Reading a nanobody against MESH1, one replacement at a time

Our target is MESH1, the guanosine-3',5'-bis(diphosphate) 3'-pyrophosphohydrolase of animals, and our binder is a nanobody. Every structure and every binding effect described here is computed; nothing has been measured in the laboratory.

Target sequence: MDSDAALLLEAADFAAFKHRDQRRKDTNSTPYINHPIGVARILSHEGGVTDIKVLQAALLHDTVEDTDTTLEELEAKFGEAVAGIVREVTDDKSLPKQERKRLQVEHAPHCSPQAKLVKLADKLYNLRDLNRCTPVGWNTERVQEYFVWASEVVKGLKGTNSALEGKLEDLFREAFNSDGKATRLYC
Starting nanobody: EVQLQESGGGLVQAGGSLRLSCAASGRTFSDLYMGWFRQAPGKEREFVAEIDSDGDSTYYADSVKGRFTISRDNAKNTVYLQMNSLKPEDTAVYYCAAGYKFSFRVNYWGQGTQVTVSS

A model of the two together, with the target as the first chain:
């Protein structure tokens, strides 16, 4: 039988290995693993989330999208519930390859409460990162567009976790001041 | 899956010019932001330039502003880096990079092409 601590470490170890060669687009080239750890930490420490399957899914949430990890591999190692949450937060790559003329970004809609929790924490982490330091190569307009897009995604997540939603609302209120423009601190 | 292949690297004298090309294979990349990074031996990979998906906005590291120009041809799925007034400090492996608009990482890397600037 595995303790919650052991289950968290297993997911963290797996994610750290899968992301080992990846960096955030910040000025410090931060190891990418800091993001999924930070998302899980937001859930536990700010959202009051204790569900181990949600916390493991947060640690793993970019492995399928950003590495060679498959959902089958996640299911075999972490079970159907965790793999299911990760599936819900991973872009759908089901577009047939013969339809190369267009790419469709799958709309993020009607996911489980567990997936909504991961999405809330992911947006909160990234919006805080944008407020702290602009990603390398992003201009002010791209940052503003991200804030607008993230606010639309979060509207679909309403009713899931009041603590995280409140923190996101505070960020959006400050970002969209009296003239509706996003603001950020210079890094 | 997107694959990126750089070309155009080589040896050049200080003050000279090179043009790097990066071709994407297997699909159009009109939705991708394209860029260049470089890595000198023993140093971290650093940002050089990025161009948005429609080619209208370009961004440069301070160390290359005014000397380097990034451009793209979406019909050919190719991005270019025109490097003028080259300095020995520009010596590095240059990597083509691609990412989605809202990604906080580079999603695809090329294998790199060596640029060597002799004094």

Let us look at how the starting design sits. CDR3 does most of the work. Phe104 packs among the target's Arg24, Asn126, Leu130, Pro135, Trp138 and Tyr146, while its backbone hydrogen-bonds to the backbone of Lys25. Phe102 lies on Glu145, Tyr146 and Trp149. Lys101 forms a salt bridge with Glu145, and Arg105 forms one with Asp66. From CDR2, Glu50 pairs with Lys25 and Arg142. Tyr33 in CDR1 rests on Arg142, and framework Phe47 covers Val136 and Gly137. So the target offers a greasy, aromatic patch ringed by charge.

Each variant is built on the current lead and compared with it.

1. We begin with Tyr59Leu/Arg105His. Tyr59, in CDR2, only grazes the target's Gly137. Arg105, in CDR3, packs on Gln22, Tyr32 and Asp66, with a salt bridge and a hydrogen bond to Asp66. In the computed ranking, the pair appears beneficial to binding, and it becomes the current lead. Leu59 now packs on Gly137, and the binder's Ser57 gains a hydrogen bond to Asn139. His105 keeps Tyr32 and Asp66 but loses the salt bridge. The nonpolar Leu59 may be what helps, though the pair doesn't separate the two effects.

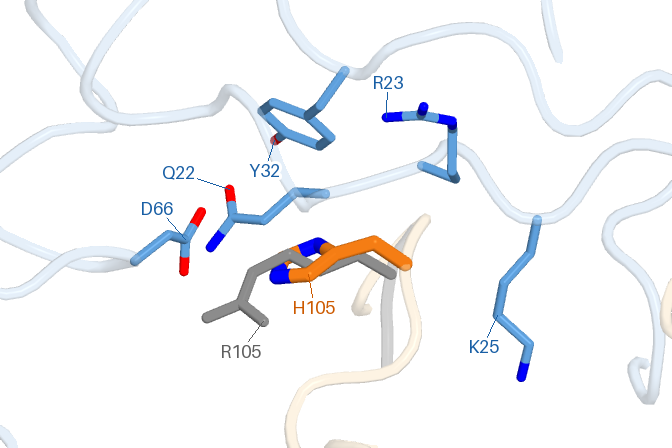
Arg105His close up, with the old side chain in gray, the new one in orange and target residues including Tyr32 and Asp66 in blue. Each close-up shows one of several predicted models, with close polar atoms joined by dashes; the text follows the consensus of the predictions, so the two can differ.

2. Next comes Phe102Leu/Ser103Ala, two neighbors in CDR3. Phe102 packs on the target's Lys101, Arg142, Glu145, Tyr146 and Trp149; Ser103 lightly brushes Lys25 and Trp138. According to the prediction, this pair makes the binder much worse at holding the target, so the lead stands. The model settles on no reliable pose, and new contacts can't be read. Losing the aromatic ring at 102 is a likely cost, but Ser103Ala came along with it.

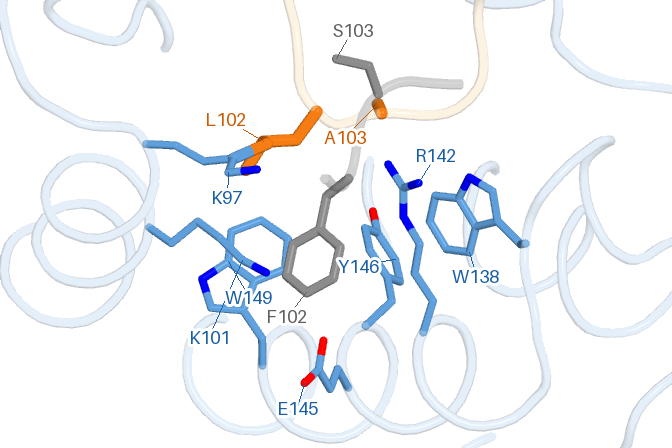
Phe102Leu and Ser103Ala, drawn with target residues including Glu145, Tyr146 and Trp149.

3. Glu50Tyr/His105Arg reaches into CDR2 and CDR3. Glu50 holds salt bridges with the target's Lys25 and Arg142 and packs on Gly137; His105 packs on Tyr32 and Asp66. The pair was evaluated for its effect on binding to the target, and the predicted call is strongly unfavorable. The lead is unchanged. No trustworthy placement emerges for either new side chain. Since Arg105 already served in the starting design, suspicion leans toward Glu50Tyr, which removes a negative charge facing two positive ones.

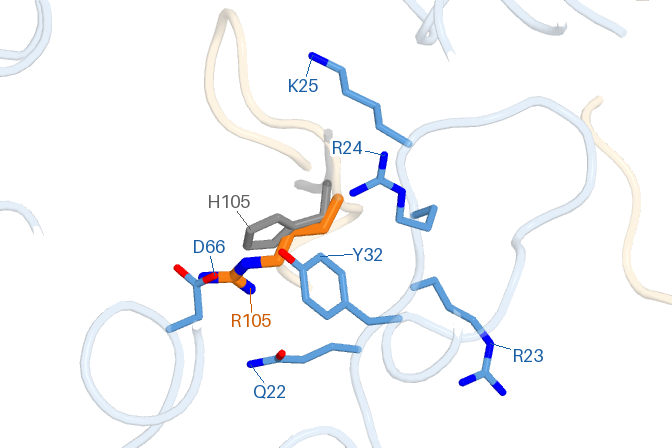
His105Arg, drawn with target residues including Gln22, Tyr32 and Asp66.

4. Tyr100Asn/Phe102Asn/Phe104Leu changes three CDR3 positions at once. Tyr100 merely skims the target's Lys93 and Arg100. Phe102 covers Tyr146, Trp149 and their neighbors, and Phe104 fills the patch around Leu130, Pro135 and Trp138. In this variant, recognition of the target is predicted to be far poorer than in the current lead, which we keep. The modelled complex is too uncertain to assign new contacts. A polar Asn probably suits the aromatic surroundings of position 102 badly, but three replacements share the result.

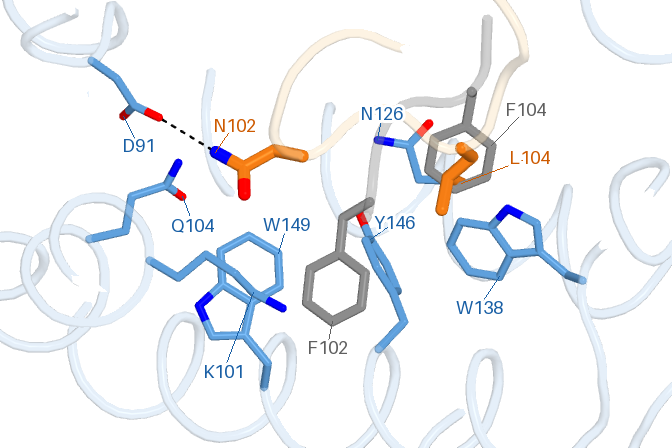
Phe104Leu and Phe102Asn, drawn with target residues including Asn126, Trp138, Tyr146 and Trp149.

5. Now Asp31Asn/Tyr100Arg. Asp31, in CDR1, packs on the target's Lys97, and Tyr100 again has only its slight touch on Lys93 and Arg100. The pair appears strongly detrimental to binding by prediction, and the lead holds. Here the contacts are readable. Asn31 just touches Pro96 and Lys97. Arg100 of the binder gains a salt bridge with Asp66, yet sits close to the target's Lys93 and Arg100. That crowding of like charge may outweigh the new bond.

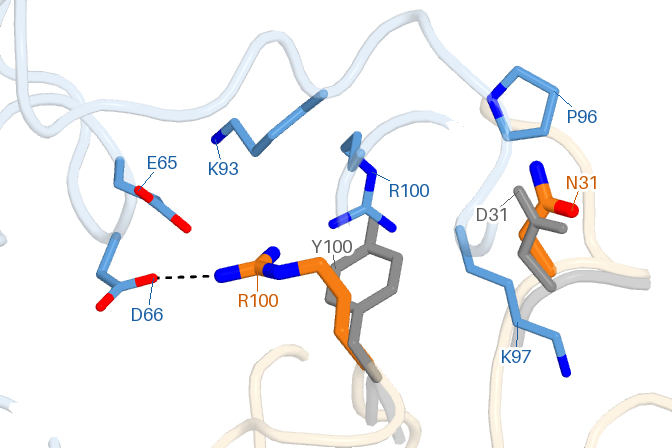
Tyr100Arg and Asp31Asn, drawn with target residues including Asp66, Lys93, Lys97 and Arg100.

6. Tyr33Glu/Lys101Trp/Phe104Glu spans CDR1 and CDR3. Tyr33 rests on the target's Arg142. Lys101 packs on Lys97 and Arg142, hydrogen-bonds to Arg142 through its backbone, and forms a salt bridge with Glu145. Phe104 sits in its largely nonpolar patch. According to the prediction, the triple change makes the binder far worse at holding the target, and we do not carry it forward. The new arrangement can't be placed with confidence. A charged Glu104 in that patch is a plausible problem, though not an isolated one.

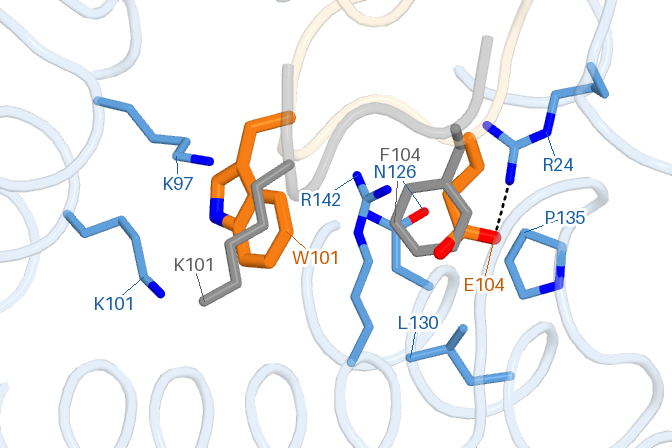
Phe104Glu and Lys101Trp, drawn with target residues including Leu130, Pro135 and Arg142.

7. Tyr33Arg/Phe102Trp/Ser103Asn follows. Tyr33 lies on the target's Arg142, Phe102 on the stretch from Lys101 to Trp149, and Ser103 near Lys25 and Trp138 with hardly any contact. The variant was evaluated for its effect on binding to the target, and the predicted call is heavily unfavorable. The lead remains. Its pose is unreliable, so we can't say where Trp102 goes. Arg33 would bring positive charge toward Arg142, which may hurt; the larger ring at 102 can't be judged separately.

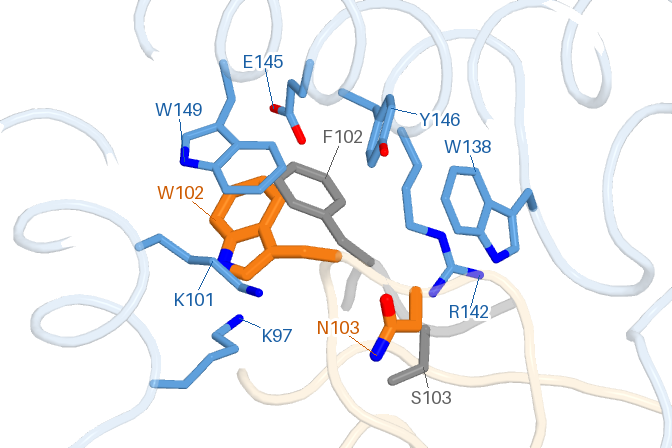
Phe102Trp and Ser103Asn, laid onto the earlier design's pose, with target residues including Trp138, Tyr146 and Trp149.

8. Arg27Glu/Lys101Asn/Ser103Leu is another triple. The side chain of Arg27, in CDR1, hydrogen-bonds to the backbone of the target's Lys93. Lys101 has its salt bridge with Glu145 and its backbone bond to Arg142, and Ser103 is nearly idle. In this variant, recognition of the target is predicted to be far poorer than in the current lead, which stays in place. The model gives no dependable view of the replacements. Asn101 can't offer the positive charge that pairs with Glu145, a likely part of the loss.

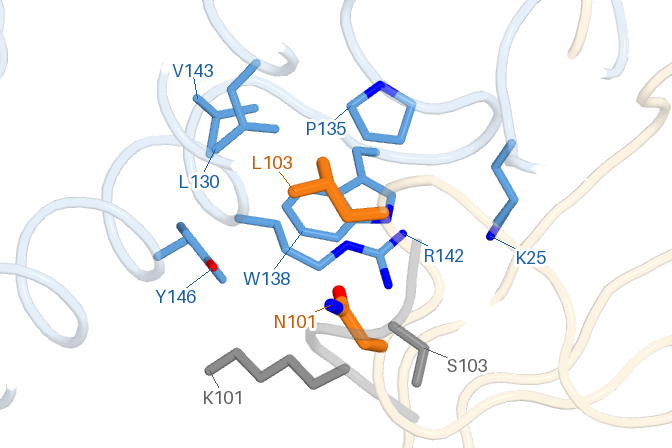
Lys101Asn and Ser103Leu, laid onto the earlier design's pose, with target residues including Trp138, Arg142 and Tyr146.

9. Ser103Val/Phe104Tyr looks gentler on paper. Ser103 has its faint touch on the target's Lys25 and Trp138. Phe104 packs on Arg24, Asn126, Leu130, Pro135, Trp138 and Tyr146, with its backbone bonded to that of Lys25. The pair nevertheless appears severely detrimental to binding in the prediction, and the lead is kept. Again, no pose is firm enough to read. Tyr104 keeps the ring but adds a polar hydroxyl, which may not suit this patch; Ser103Val could also contribute.

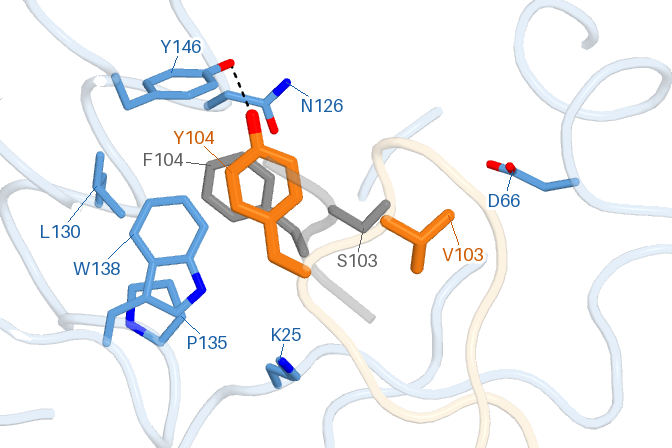
Phe104Tyr and Ser103Val, drawn with target residues including Leu130, Pro135 and Trp138.

10. With Tyr33Leu/Phe102Pro, we change two aromatic residues. Tyr33 packs on the target's Arg142; Phe102 packs on Lys101, Arg142, Glu145, Tyr146 and Trp149. According to the prediction, the pair makes the binder much worse at holding the target, so we return to the lead. The replacements have no well-defined positions in the model. Both lose an aromatic ring, and that shared loss is the simplest explanation, without telling us which position matters more.

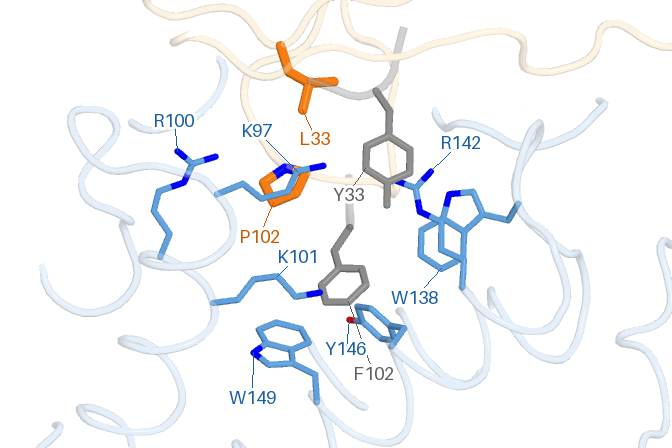
Phe102Pro and Tyr33Leu, drawn with target residues including Arg142, Tyr146 and Trp149.

11. Arg27Gln/Gly99Asp comes next. Arg27 still hydrogen-bonds to the backbone of the target's Lys93, while Gly99, in CDR3, has no steady contact. The pair was evaluated for its effect on binding to the target, and the predicted call is favorable; it becomes the current lead. Gln27 only grazes Lys93 and Arg100. Asp99 packs on Lys25 and forms salt bridges with Lys25 and Arg142. Tyr100 now packs on Lys97, and its backbone hydrogen-bonds to Arg142, though the binder's Lys101 no longer packs there. The negative charge at 99 is the likely gain.

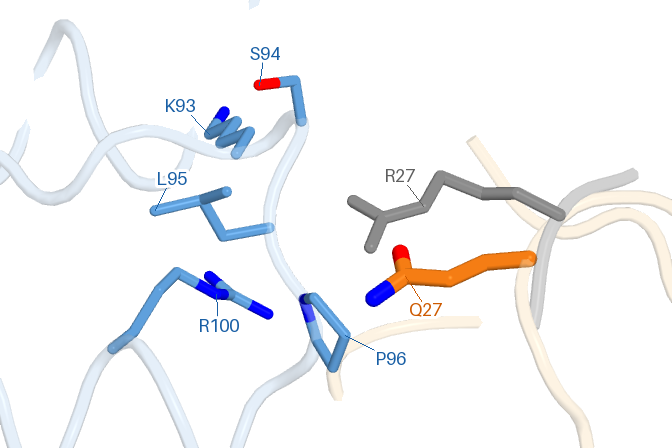
Arg27Gln, drawn with target residues including Lys93, Pro96 and Arg100.

12. On this new lead we try Tyr100Lys/Ser103Thr. Tyr100 packs on the target's Lys97 and hydrogen-bonds to Arg142 through its backbone; Ser103 lightly meets Trp138 and Arg142. In this variant, recognition of the target is predicted to be poorer than in the current lead, which we retain. Lys100 keeps the backbone bond but loses the packing and sits near the target's Arg100. Like charges probably disfavor it. Thr103 still makes only slight contact with Trp138.

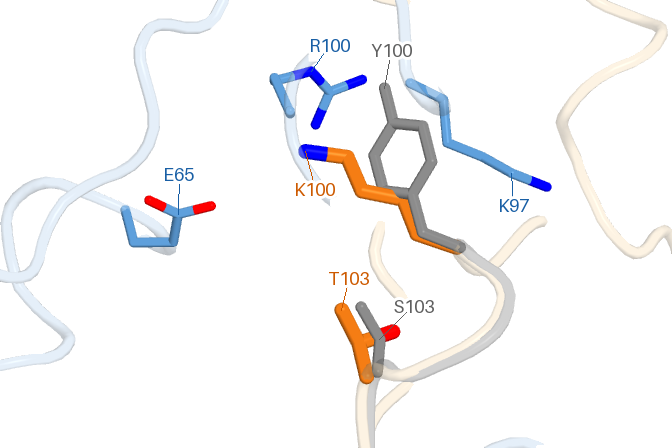
Tyr100Lys and Ser103Thr, drawn with the target's Glu65, Lys97 and Arg100.

13. Tyr100Gly/Lys101Pro strips two side chains from CDR3. Tyr100 has the contacts just described, and Lys101 packs on and forms a salt bridge with the target's Glu145, with a backbone bond to Arg142. The pair appears detrimental to binding by prediction, and the lead stands. Gly100 keeps its backbone bond, and Pro101 packs on Lys97 and Arg100. Asp31 gains Pro96, Tyr33 bonds to Lys97, and Phe102 reaches Arg100 but leaves Glu145 and Tyr146. Losing the charge pair with Glu145 likely matters.

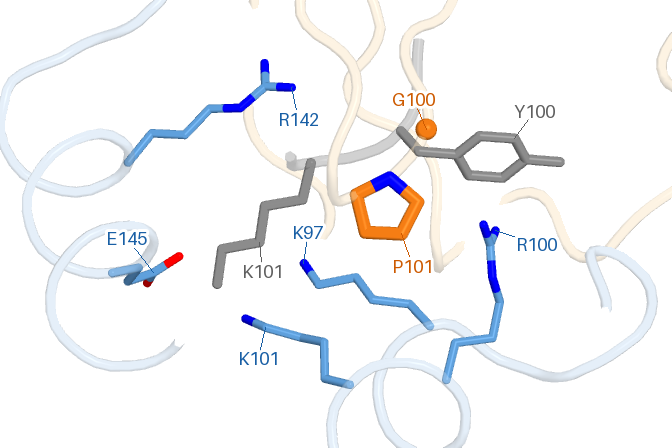
Lys101Pro and Tyr100Gly, drawn with target residues including Lys97, Arg142 and Glu145.

14. Tyr33Gln/Tyr100Glu replaces two tyrosines. Tyr33 packs on the target's Arg142; Tyr100 packs on Lys97 and bonds to Arg142 through its backbone. According to the prediction, the pair makes the binder far worse at holding the target, and it is set aside. Yet Gln33 both packs on and hydrogen-bonds to Arg142, and Glu100 forms a salt bridge with Arg100. Against that, Asp99 loses its salt bridge with Arg142, and Lys101 loses its backbone bond there and its packing on Glu145. Those losses may explain the drop, though its size remains hard to account for.

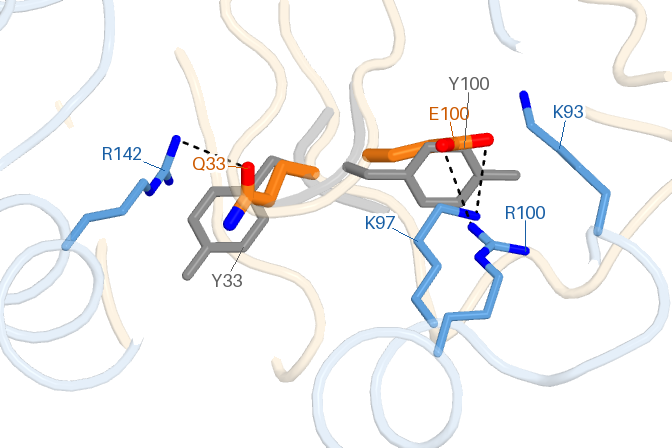
Tyr100Glu and Tyr33Gln, drawn with the target's Lys93, Lys97, Arg100 and Arg142.

15. Ser53Leu/Leu59Ile/His105Arg touches CDR2 twice and CDR3 once. Ser53 has no steady contact. Leu59 packs on the target's Gly137, Trp138 and Asn139, and His105 on Tyr32 and Asp66. The variant was evaluated for its effect on binding to the target, and the predicted call is favorable, so it becomes the current lead. Leu53 still finds no steady partner, and Ile59 keeps only Gly137. Arg105 packs on Gln22, Tyr32 and Asp66 and regains the salt bridge with Asp66. That charge pair is the most visible gain, though not proof of the cause.

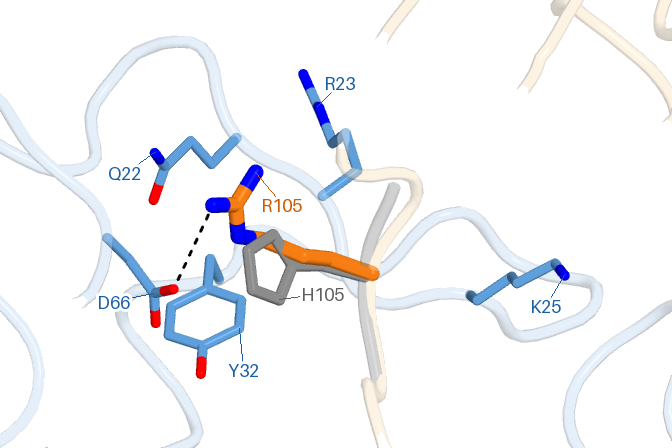
His105Arg, drawn with target residues including Gln22, Tyr32 and Asp66.

16. Asp99Asn/Lys101Ser/Phe104Trp tests three CDR3 contacts together. Asp99 has salt bridges with the target's Lys25 and Arg142, Lys101 has one with Glu145, and Phe104 fills its patch. In this variant, recognition of the target is predicted to be poorer than in the current lead, which we keep. Asn99 hydrogen-bonds to Lys25 and Arg142, and Ser101 keeps only its backbone bond to Arg142. Trp104 retains most of the patch, touching Asp129 but losing Trp138. The missing charge pairs are a likely cost.

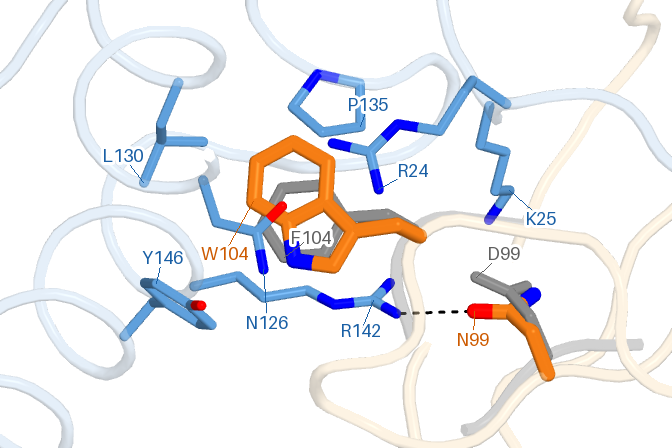
Phe104Trp and Asp99Asn, drawn with target residues including Lys25, Leu130 and Arg142.

17. Phe102Leu/Phe104Ser alters both CDR3 phenylalanines. Phe102 packs on the target's Lys101, Glu145, Tyr146 and Trp149, and Phe104 on the patch from Arg24 to Tyr146. The pair appears strongly detrimental to binding in the prediction, leaving the lead unchanged. Its new contacts can't be assigned reliably. The small, polar Ser104 can't fill the space of a phenylalanine, which probably costs packing, while Phe102Leu may add to the damage.

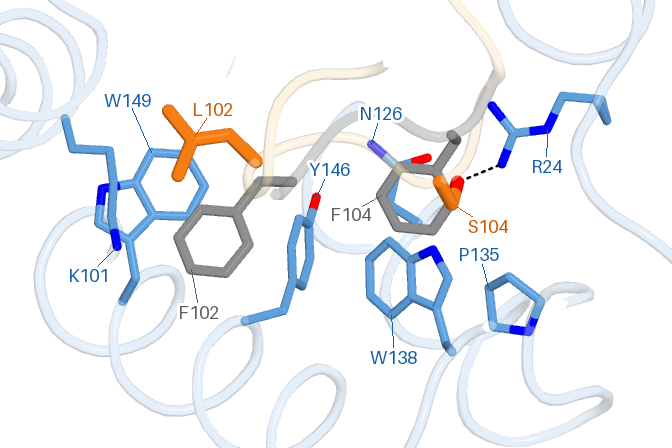
Phe104Ser and Phe102Leu, drawn with target residues including Pro135, Trp138, Tyr146 and Trp149.

18. Finally, Ile59Asn/Phe102Leu. Ile59 packs on the target's Gly137, and Phe102 on Lys101, Glu145, Tyr146 and Trp149. According to the prediction, the pair makes the binder worse at holding the target, so the lead is not replaced. Asn59 still packs on Gly137 and adds a hydrogen bond to the backbone of Trp138. Leu102 keeps Lys101, Tyr146 and Trp149 but loses Glu145. The smaller, non-aromatic side chain at 102 is a reasonable suspect, not an isolated cause.

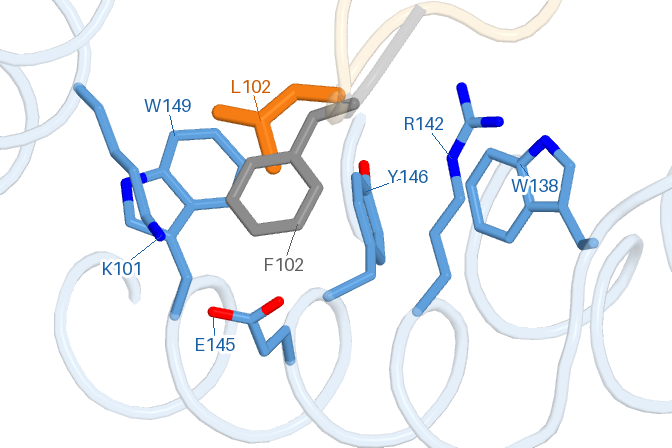
Phe102Leu, drawn with target residues including Glu145, Tyr146 and Trp149.

The best design is therefore the lead from the fifteenth variant. It differs from the start by Arg27Gln, Ser53Leu, Tyr59Ile and Gly99Asp, with Arg105 back in place, and it is predicted to bind far better than the start.

Final nanobody: EVQLQESGGGLVQAGGSLRLSCAASGQTFSDLYMGWFRQAPGKEREFVAEIDLDGDSTIYADSVKGRFTISRDNAKNTVYLQMNSLKPEDTAVYYCAADYKFSFRVNYWGQGTQVTVSS

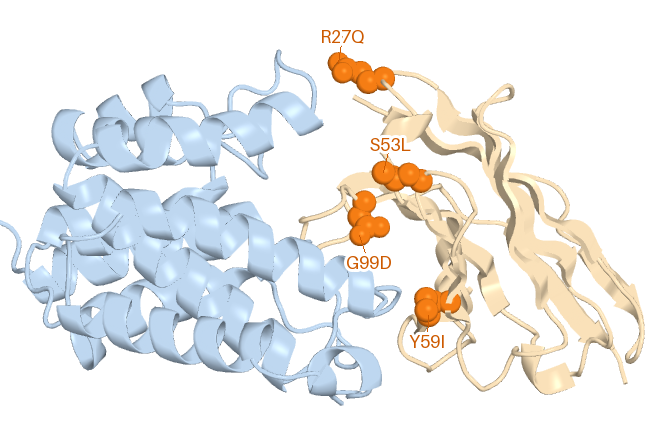
The whole final complex, with the target in pale blue, the binder in pale orange and side chains that differ from the start as orange spheres.

So what does this target want from a binder? The predictions favor aromatic side chains at 102 and 104, set against the patch around Leu130, Pro135, Trp138, Tyr146 and Trp149. Every replacement tried at either position falls short, whether smaller, polar, charged or a different aromatic, although always in company.

Around that patch, they favor matched charge. Negative residues at 50 and 99 face the target's Lys25 and Arg142; Lys101 answers Glu145. Arg105 can pair with Asp66, but His105 also appears in a successful variant, so that position seems more forgiving.

Tyr33 and Tyr100 are best left alone on this evidence. Extra positive charge at 100 looks particularly risky beside the target's Lys93 and Arg100, and a new salt bridge there does not rescue the glutamate variant. At 59, Leu and Ile both occur in improved designs, consistent with a modest nonpolar contact on Gly137. Ser103 touches little, yet no variant that changes it improves on its lead; its partners leave its own role open. Leu53 has no steady contact to explain any benefit.

The advice, then, is to keep the two phenylalanines, match the charges around them, and avoid putting polar groups into the patch or positive charge beside the target's own. Because most replacements arrived together, testing them singly would be the natural next step.